Antibody Fv design against protein translation factor SUI1 homolog

Target, protein translation factor SUI1 homolog from Saliceae: MSEFDNAIPTAFDPFAEANAEDSGAGTKDYVHVRVQQRNGRKSLTTVQGLKKDYSYNKILKDLKKEFCCNGTVVQDPELGQVIQLQGDQRKNVSSFLVQAGIVKKENIKIHGF

Starting Fv, with heavy (HC) and light (LC) chains each numbered sequentially: VH: EVQLVQSGAEVKKPGASVKVSCKASGYTFTRSAMHWVRQAPGQGLEWMGRIIVILGEANYAQKFQGRVTMTRDTSISTAYMELSRLRSDDTAVYYCARNTMGYWGQGTLVTVSS VL: QSVLTQPPSVSEAPRQRVTISCSGSSSNFKNYDVHWYQQLPGKAPKLLIYYNSQRPAGVSDRFSGSKSGTSASLAISGLQSEDEADYYCAADDENSPSQVFGGGTKLTVL

A model of the two together, with the target as the first chain:
Amino acid sequence: MSEFDNAIPTAFDPFAEANAEDSGAGTKDYVHVRVQQRNGRKSLTTVQGLKKDYSYNKILKDLKKEFCCNGTVVQDPELGQVIQLQGDQRKNVSSFLVQAGIVKKENIKIHGF
Amino acid sequence: EVQLVQSGAEVKKPGASVKVSCKASGYTFTRSAMHWVRQAPGQGLEWMGRIIVILGEANYAQKFQGRVTMTRDTSISTAYMELSRLRSDDTAVYYCARNTMGYWGQGTLVTVSS
Amino acid sequence: QSVLTQPPSVSEAPRQRVTISCSGSSSNFKNYDVHWYQQLPGKAPKLLIYYNSQRPAGVSDRFSGSKSGTSASLAISGLQSEDEADYYCAADDENSPSQVFGGGTKLTVL
């Protein structure tokens, strides 16, 4: 059973916001960490752009354990695998990804609010 | 208190291999990548590679590609670096360092001589 | 890019200030973070500055780092005899998870 089966549409699209902010991106592939507000529910943190050959499930398992939060991996037809964490975990997940060596600090973009 | 304790000094002949261990304590081993850096006598620091501990995936400096293997055993919080086909110019102190290289092991002297 | 240039040595009198430079040959150097290490004789390297200007806990505020354009600098104020050491800068390689070290700078306190 997915902890996110009851996803509710939001007033804004975090991926549309990220596209606008990233319109001038150079030759680097970025990892995008975003927060999405949901009506009547906790915020949702998304992580997009991790290398395809990495085990997202191993990464998610440690994230859930470290931050005591619910989470899942969803498959997006255009973006590939996306990690979703319940709550605003942007600082926590960004620190973890950098410390673990999964993403360089300069290749991670944290989007607001 | 974070500690990285490395295996002892080794003397090897040219053509042999060496495997240096680095036991981590004081933190969650899988949360940080592990780097390996060496220093020949009287020389500067030379980055050899890094392992993403949680994934077990490593990346190596091109100079060492094909001769170095970096592994870990998460059940005993230990990282390993193995360097094969040793030459005399591989004589160096070998260090492990936790990402972002704020914590270093004590170093392991590897001497390669006939 | 895969080369970081440091002066081989610098010297300065006690209680004075010294600056150690680190310059990159790659046009992308401005986009990468620089870290600084102190190595005392016979010891493992010690992190002094990370991500250009941040100090780890336990490192004196006499040490500071900065970066602009294609150059980074480590500054040491109030020089003491125990500051005599080798100092290394390190930065990311252009297109990989690789790291590169500068050649090192020997600091002498006269």

All structures and binding outcomes here were predicted by a model, and none was measured.

The first candidate was HC A33→V in CDR-H1, where the alanine's backbone hydrogen-bonded to the backbone of target Q99. The result was a large predicted loss against the starting design, which remained the parent. The model could no longer place the antibody reliably. With the backbones so close, there was probably no room for a branched side chain.

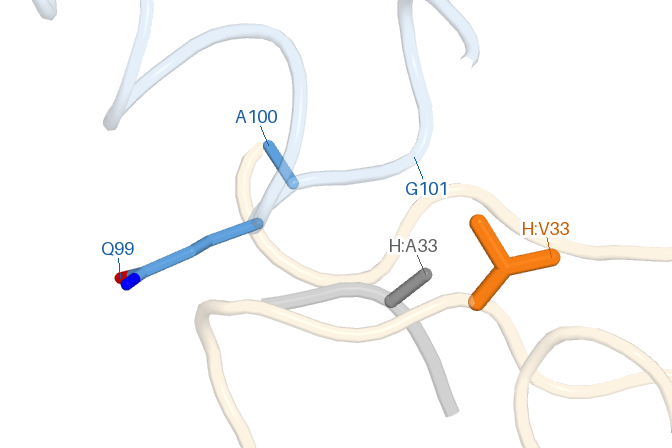
HC A33→V beside target Q99, A100 and G101, with the old side chain gray, the new one orange and target residues blue. Throughout, dashed lines are the polar contacts of just the one model drawn; the text follows the consensus of the predictions, so the two can differ.

LC N31→R changed a CDR-L1 asparagine that had no consistent contact with the target. It was predicted to boost binding and became the parent. The arginine only grazed target Y30 and E106, so the benefit may have come from placing a positive charge near the acidic E106.

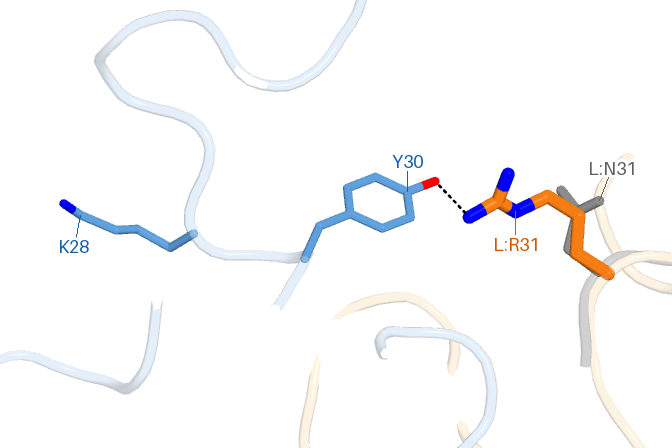
LC N31→R with target K28 and Y30.

Next door, LC Y32→V removed a ring that rested against target E106. The candidate scored level with the parent and was set aside. The pose shifted and valine just brushed E106, suggesting that the ring's packing contributed little.

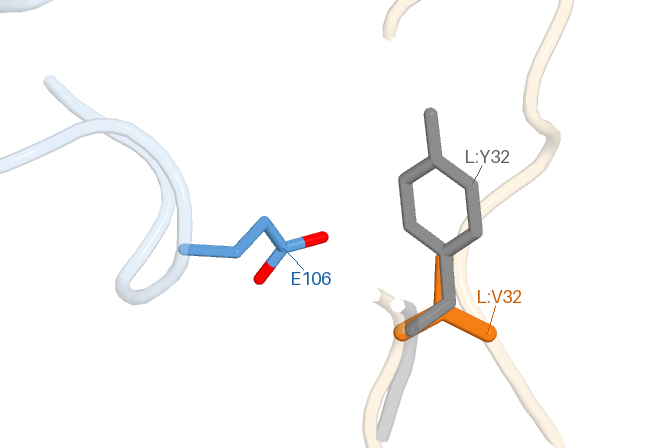
LC Y32→V near target E106, with the old binder laid onto the new pose.

In CDR-H1, HC S32→F replaced a serine that both hydrogen-bonded to and lay against target Q99. This candidate came out ahead in the prediction and was carried forward. Phenylalanine gave up the hydrogen bond but still packed against Q99, and in a shifted pose HC R31 gained its own bond to that glutamine. LC R31 also settled against target Y30 and bonded to the backbone of target E106. The gain plausibly reflected both the broad ring and this reseating.

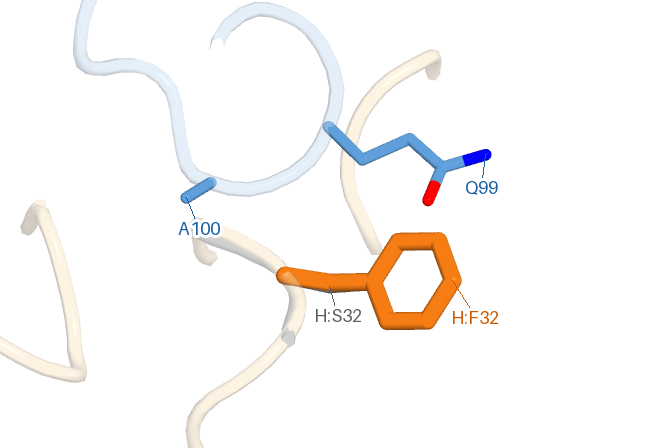
HC S32→F with target Q99 and A100.

HC L55→F enlarged a CDR-H2 leucine that contacted target Y54 and K58. The replacement was predicted to be neutral, and leucine stayed. The ring additionally reached target S55, I59 and I102, and HC I54 met target K58. However, HC I52 lost target Y54 and I102, and HC E57 also lost Y54, so the packing seemed merely to have been redistributed.

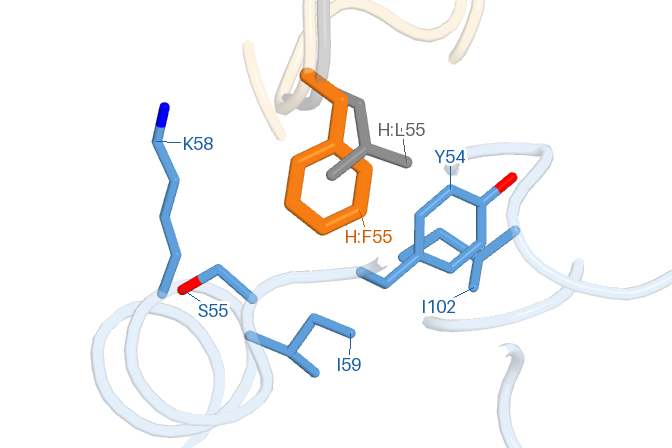
HC L55→F among target Y54, S55, K58, I59 and I102, with the old binder laid onto the new pose.

HC F32→L exchanged the ring lying on target Q99 for an aliphatic side chain. It scored far below the parent and was dropped. Leucine still touched Q99, but HC R31 lost its hydrogen bond there, LC R31 left target Y30, and the LC D33 backbone lost a bond to target E106. Hydrophobicity alone was apparently not enough; the ring's flat shape may have supported a pose that suited both chains.

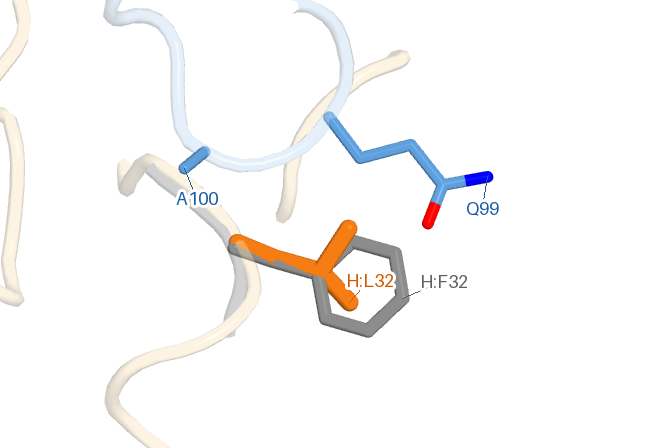
HC F32→L with target Q99 and A100.

HC I54→V trimmed a CDR-H2 isoleucine that sat against target D62. A predicted gain made this the new parent. Valine kept the D62 contact, while neighboring HC L55 now reached target S55. The smaller side chain may have let the loop fit more closely against the target's helix.

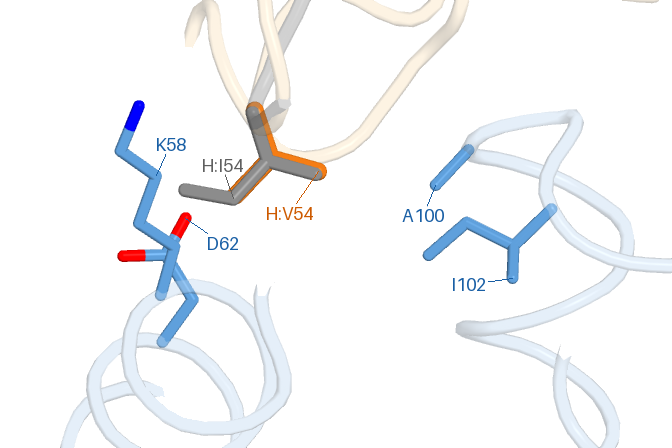
HC I54→V with target K58, D62, A100 and I102, the old binder laid onto the new pose.

HC R31→V replaced a CDR-H1 arginine that packed against target E66, F67 and F96, formed a salt bridge with E66, and hydrogen-bonded to target Q99 and, backbone to backbone, to target A100. It was predicted to diminish binding, so arginine was retained. Valine preserved the backbone bond and the packing with E66 and F96 but nothing else, and HC L55 came away from target K58. The position probably needed arginine's reach and its charged, hydrogen-bonding tip.

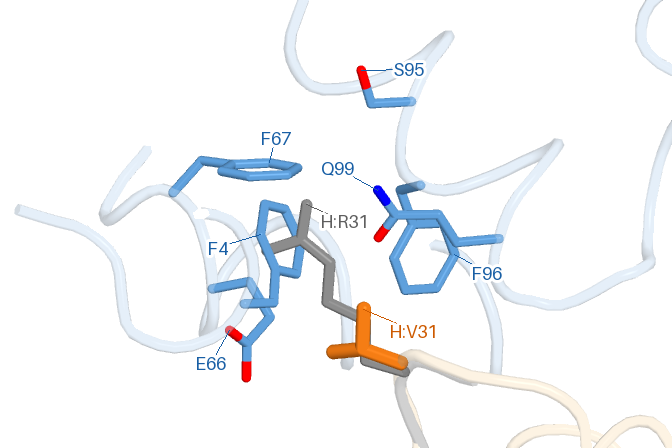
HC R31→V with target E66, F67, F96 and Q99.

LC N28→D put an acid at a CDR-L1 position with no stable target contact. Predicted binding was essentially unchanged, and the parent stood. Aspartate did not engage the target either. The pose moved and the LC E94 backbone gained a hydrogen bond to target N107, evidently to little net effect.

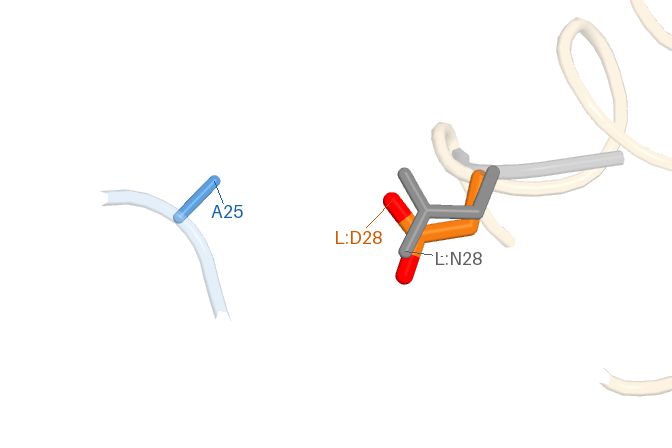
LC N28→D with target A25.

In CDR-L3, LC E94→Y replaced a glutamate that made no lasting contact in the parent. The candidate came out even in the prediction and was not kept. Tyrosine lay against target E106, its backbone bonded to target N107, and HC R31 gained a hydrogen bond to target S95. The contacts did not explain why these additions brought no benefit.

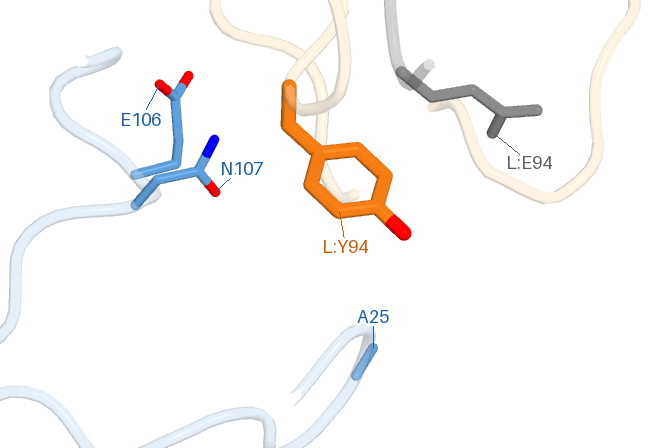
LC E94→Y with target A25, E106 and N107.

HC N99→F altered a CDR-H3 asparagine that hydrogen-bonded to the backbone of target V98 and Q99. It scored about the same as the parent, which was retained. Phenylalanine packed against those same residues, perhaps making up for the lost bonds with surface contact.

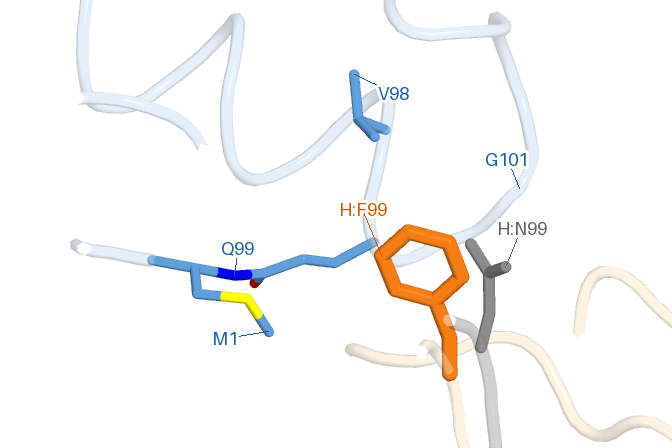
HC N99→F with target M1, V98, Q99 and G101.

LC Y32→V was tried again on the current parent, where the tyrosine still leaned on target E106. There was neither a predicted gain nor a loss, and tyrosine stayed. This time valine had no persistent contact at all, further evidence that the packing here was dispensable.

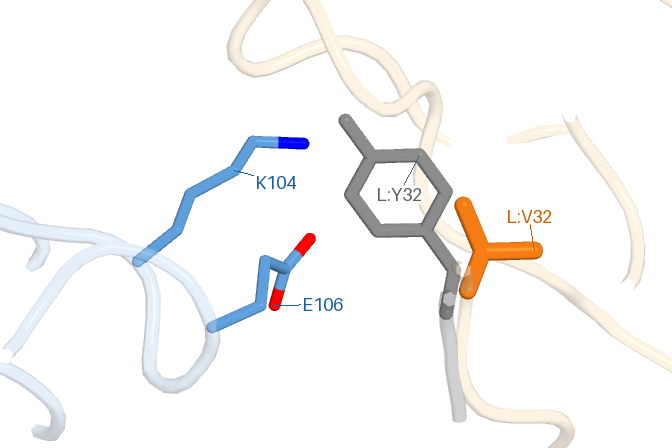
LC Y32→V with target K104 and E106.

HC N99→R put a long, charged side chain in place of the asparagine bonded to the backbone of target V98 and Q99. The replacement was predicted to be deleterious and was discarded. Arginine bonded to the V98 backbone but only packed against Q99, and HC R31 lost its hydrogen bond to that glutamine. Since phenylalanine had been tolerated, the charge or the disturbance of HC R31 was a likelier cause than bulk alone.

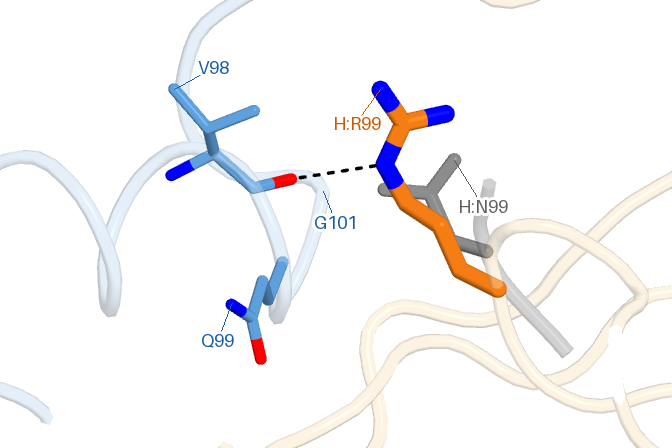
HC N99→R with target V98, Q99 and G101.

LC A57→P changed a CDR-L2 alanine that had no regular contact with the target. It was predicted to be neutral and was not adopted. Proline likewise found no partner, consistent with a position of little importance to the interface.

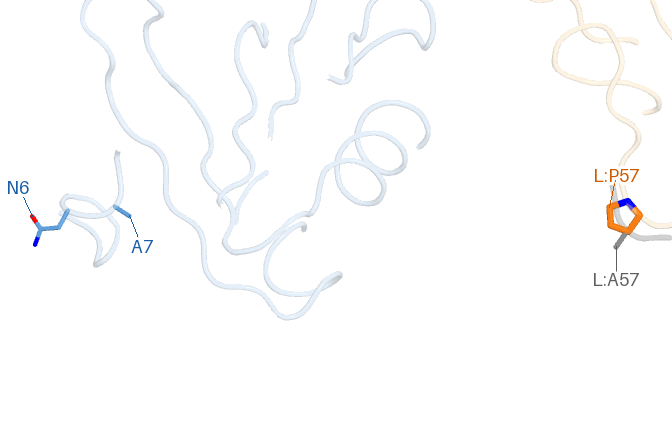
LC A57→P with target N6 and A7.

LC D92→G removed a CDR-L3 side chain that packed against target K104 but also sat near the like charge of target E106. The candidate came out behind in the prediction, leaving the parent in place. Glycine scarcely reached K104. Lost packing and attraction to the lysine, or a more flexible loop, probably outweighed any relief of repulsion.

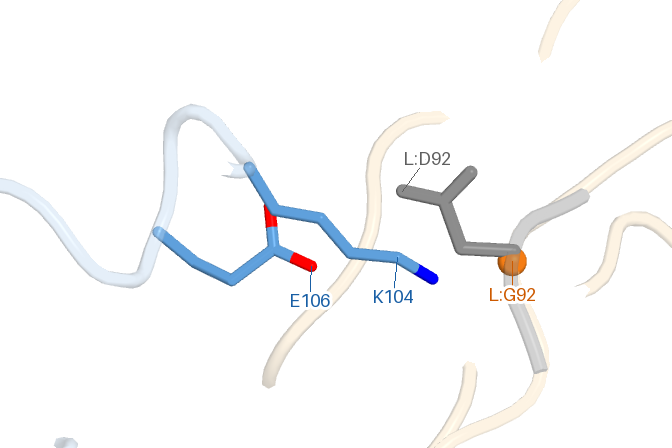
LC D92→G with target K104 and E106.

LC D33→H replaced a CDR-L1 aspartate that formed a salt bridge with target K105 while lying close to the acidic target residues E17 and E106. It scored on a par with the parent and was not taken forward. Histidine made only glancing contact with E106. Losing the salt bridge and easing the repulsion may have roughly cancelled.

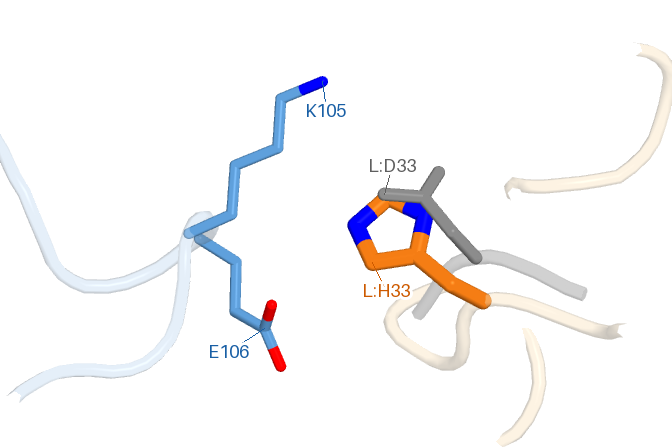
LC D33→H with target K105 and E106.

The best design carried LC N31→R / HC S32→F / HC I54→V. It scored far above the start in predicted binding, and its interface was modelled with confidence.

Final sequence: VH: EVQLVQSGAEVKKPGASVKVSCKASGYTFTRFAMHWVRQAPGQGLEWMGRIIVVLGEANYAQKFQGRVTMTRDTSISTAYMELSRLRSDDTAVYYCARNTMGYWGQGTLVTVSS VL: QSVLTQPPSVSEAPRQRVTISCSGSSSNFKRYDVHWYQQLPGKAPKLLIYYNSQRPAGVSDRFSGSKSGTSASLAISGLQSEDEADYYCAADDENSPSQVFGGGTKLTVL

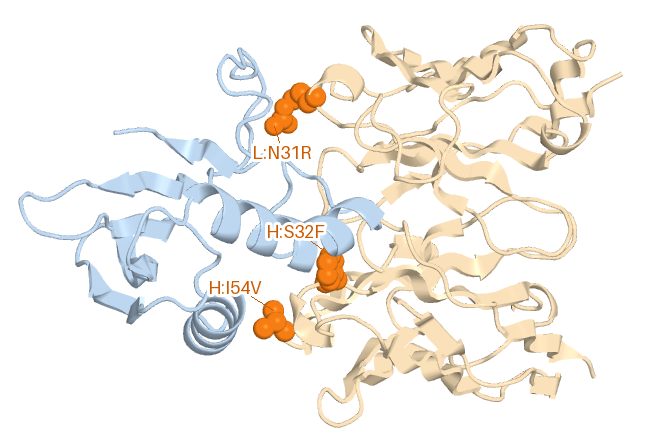
The final complex, with the target pale blue, the binder pale orange and side chains that differ from the start as orange spheres.

Overall, the predictions favored a binder that held CDR-H1 against the helical target surface around E66, F96, Q99 and A100. That meant a long, positive arginine at HC 31, an aromatic ring at HC 32 and a small alanine at HC 33. Nearby, HC 99 accepted either asparagine or phenylalanine against target V98 and Q99. CDR-H2 supplied hydrophobic packing between target Y54 and D62, with valine preferred to isoleucine at HC 54 and leucine sufficient at HC 55.

On the light chain, the predictions favored keeping aspartate at LC 92 against target K104 and placing arginine at LC 31, although that arginine showed no firm contact in the final model and may have acted through its charge. The replacements to avoid were valine at HC 31 or HC 33, leucine at HC 32, arginine at HC 99 and glycine at LC 92. Extra aromatic contact at HC 55 or LC 94 brought no predicted gain.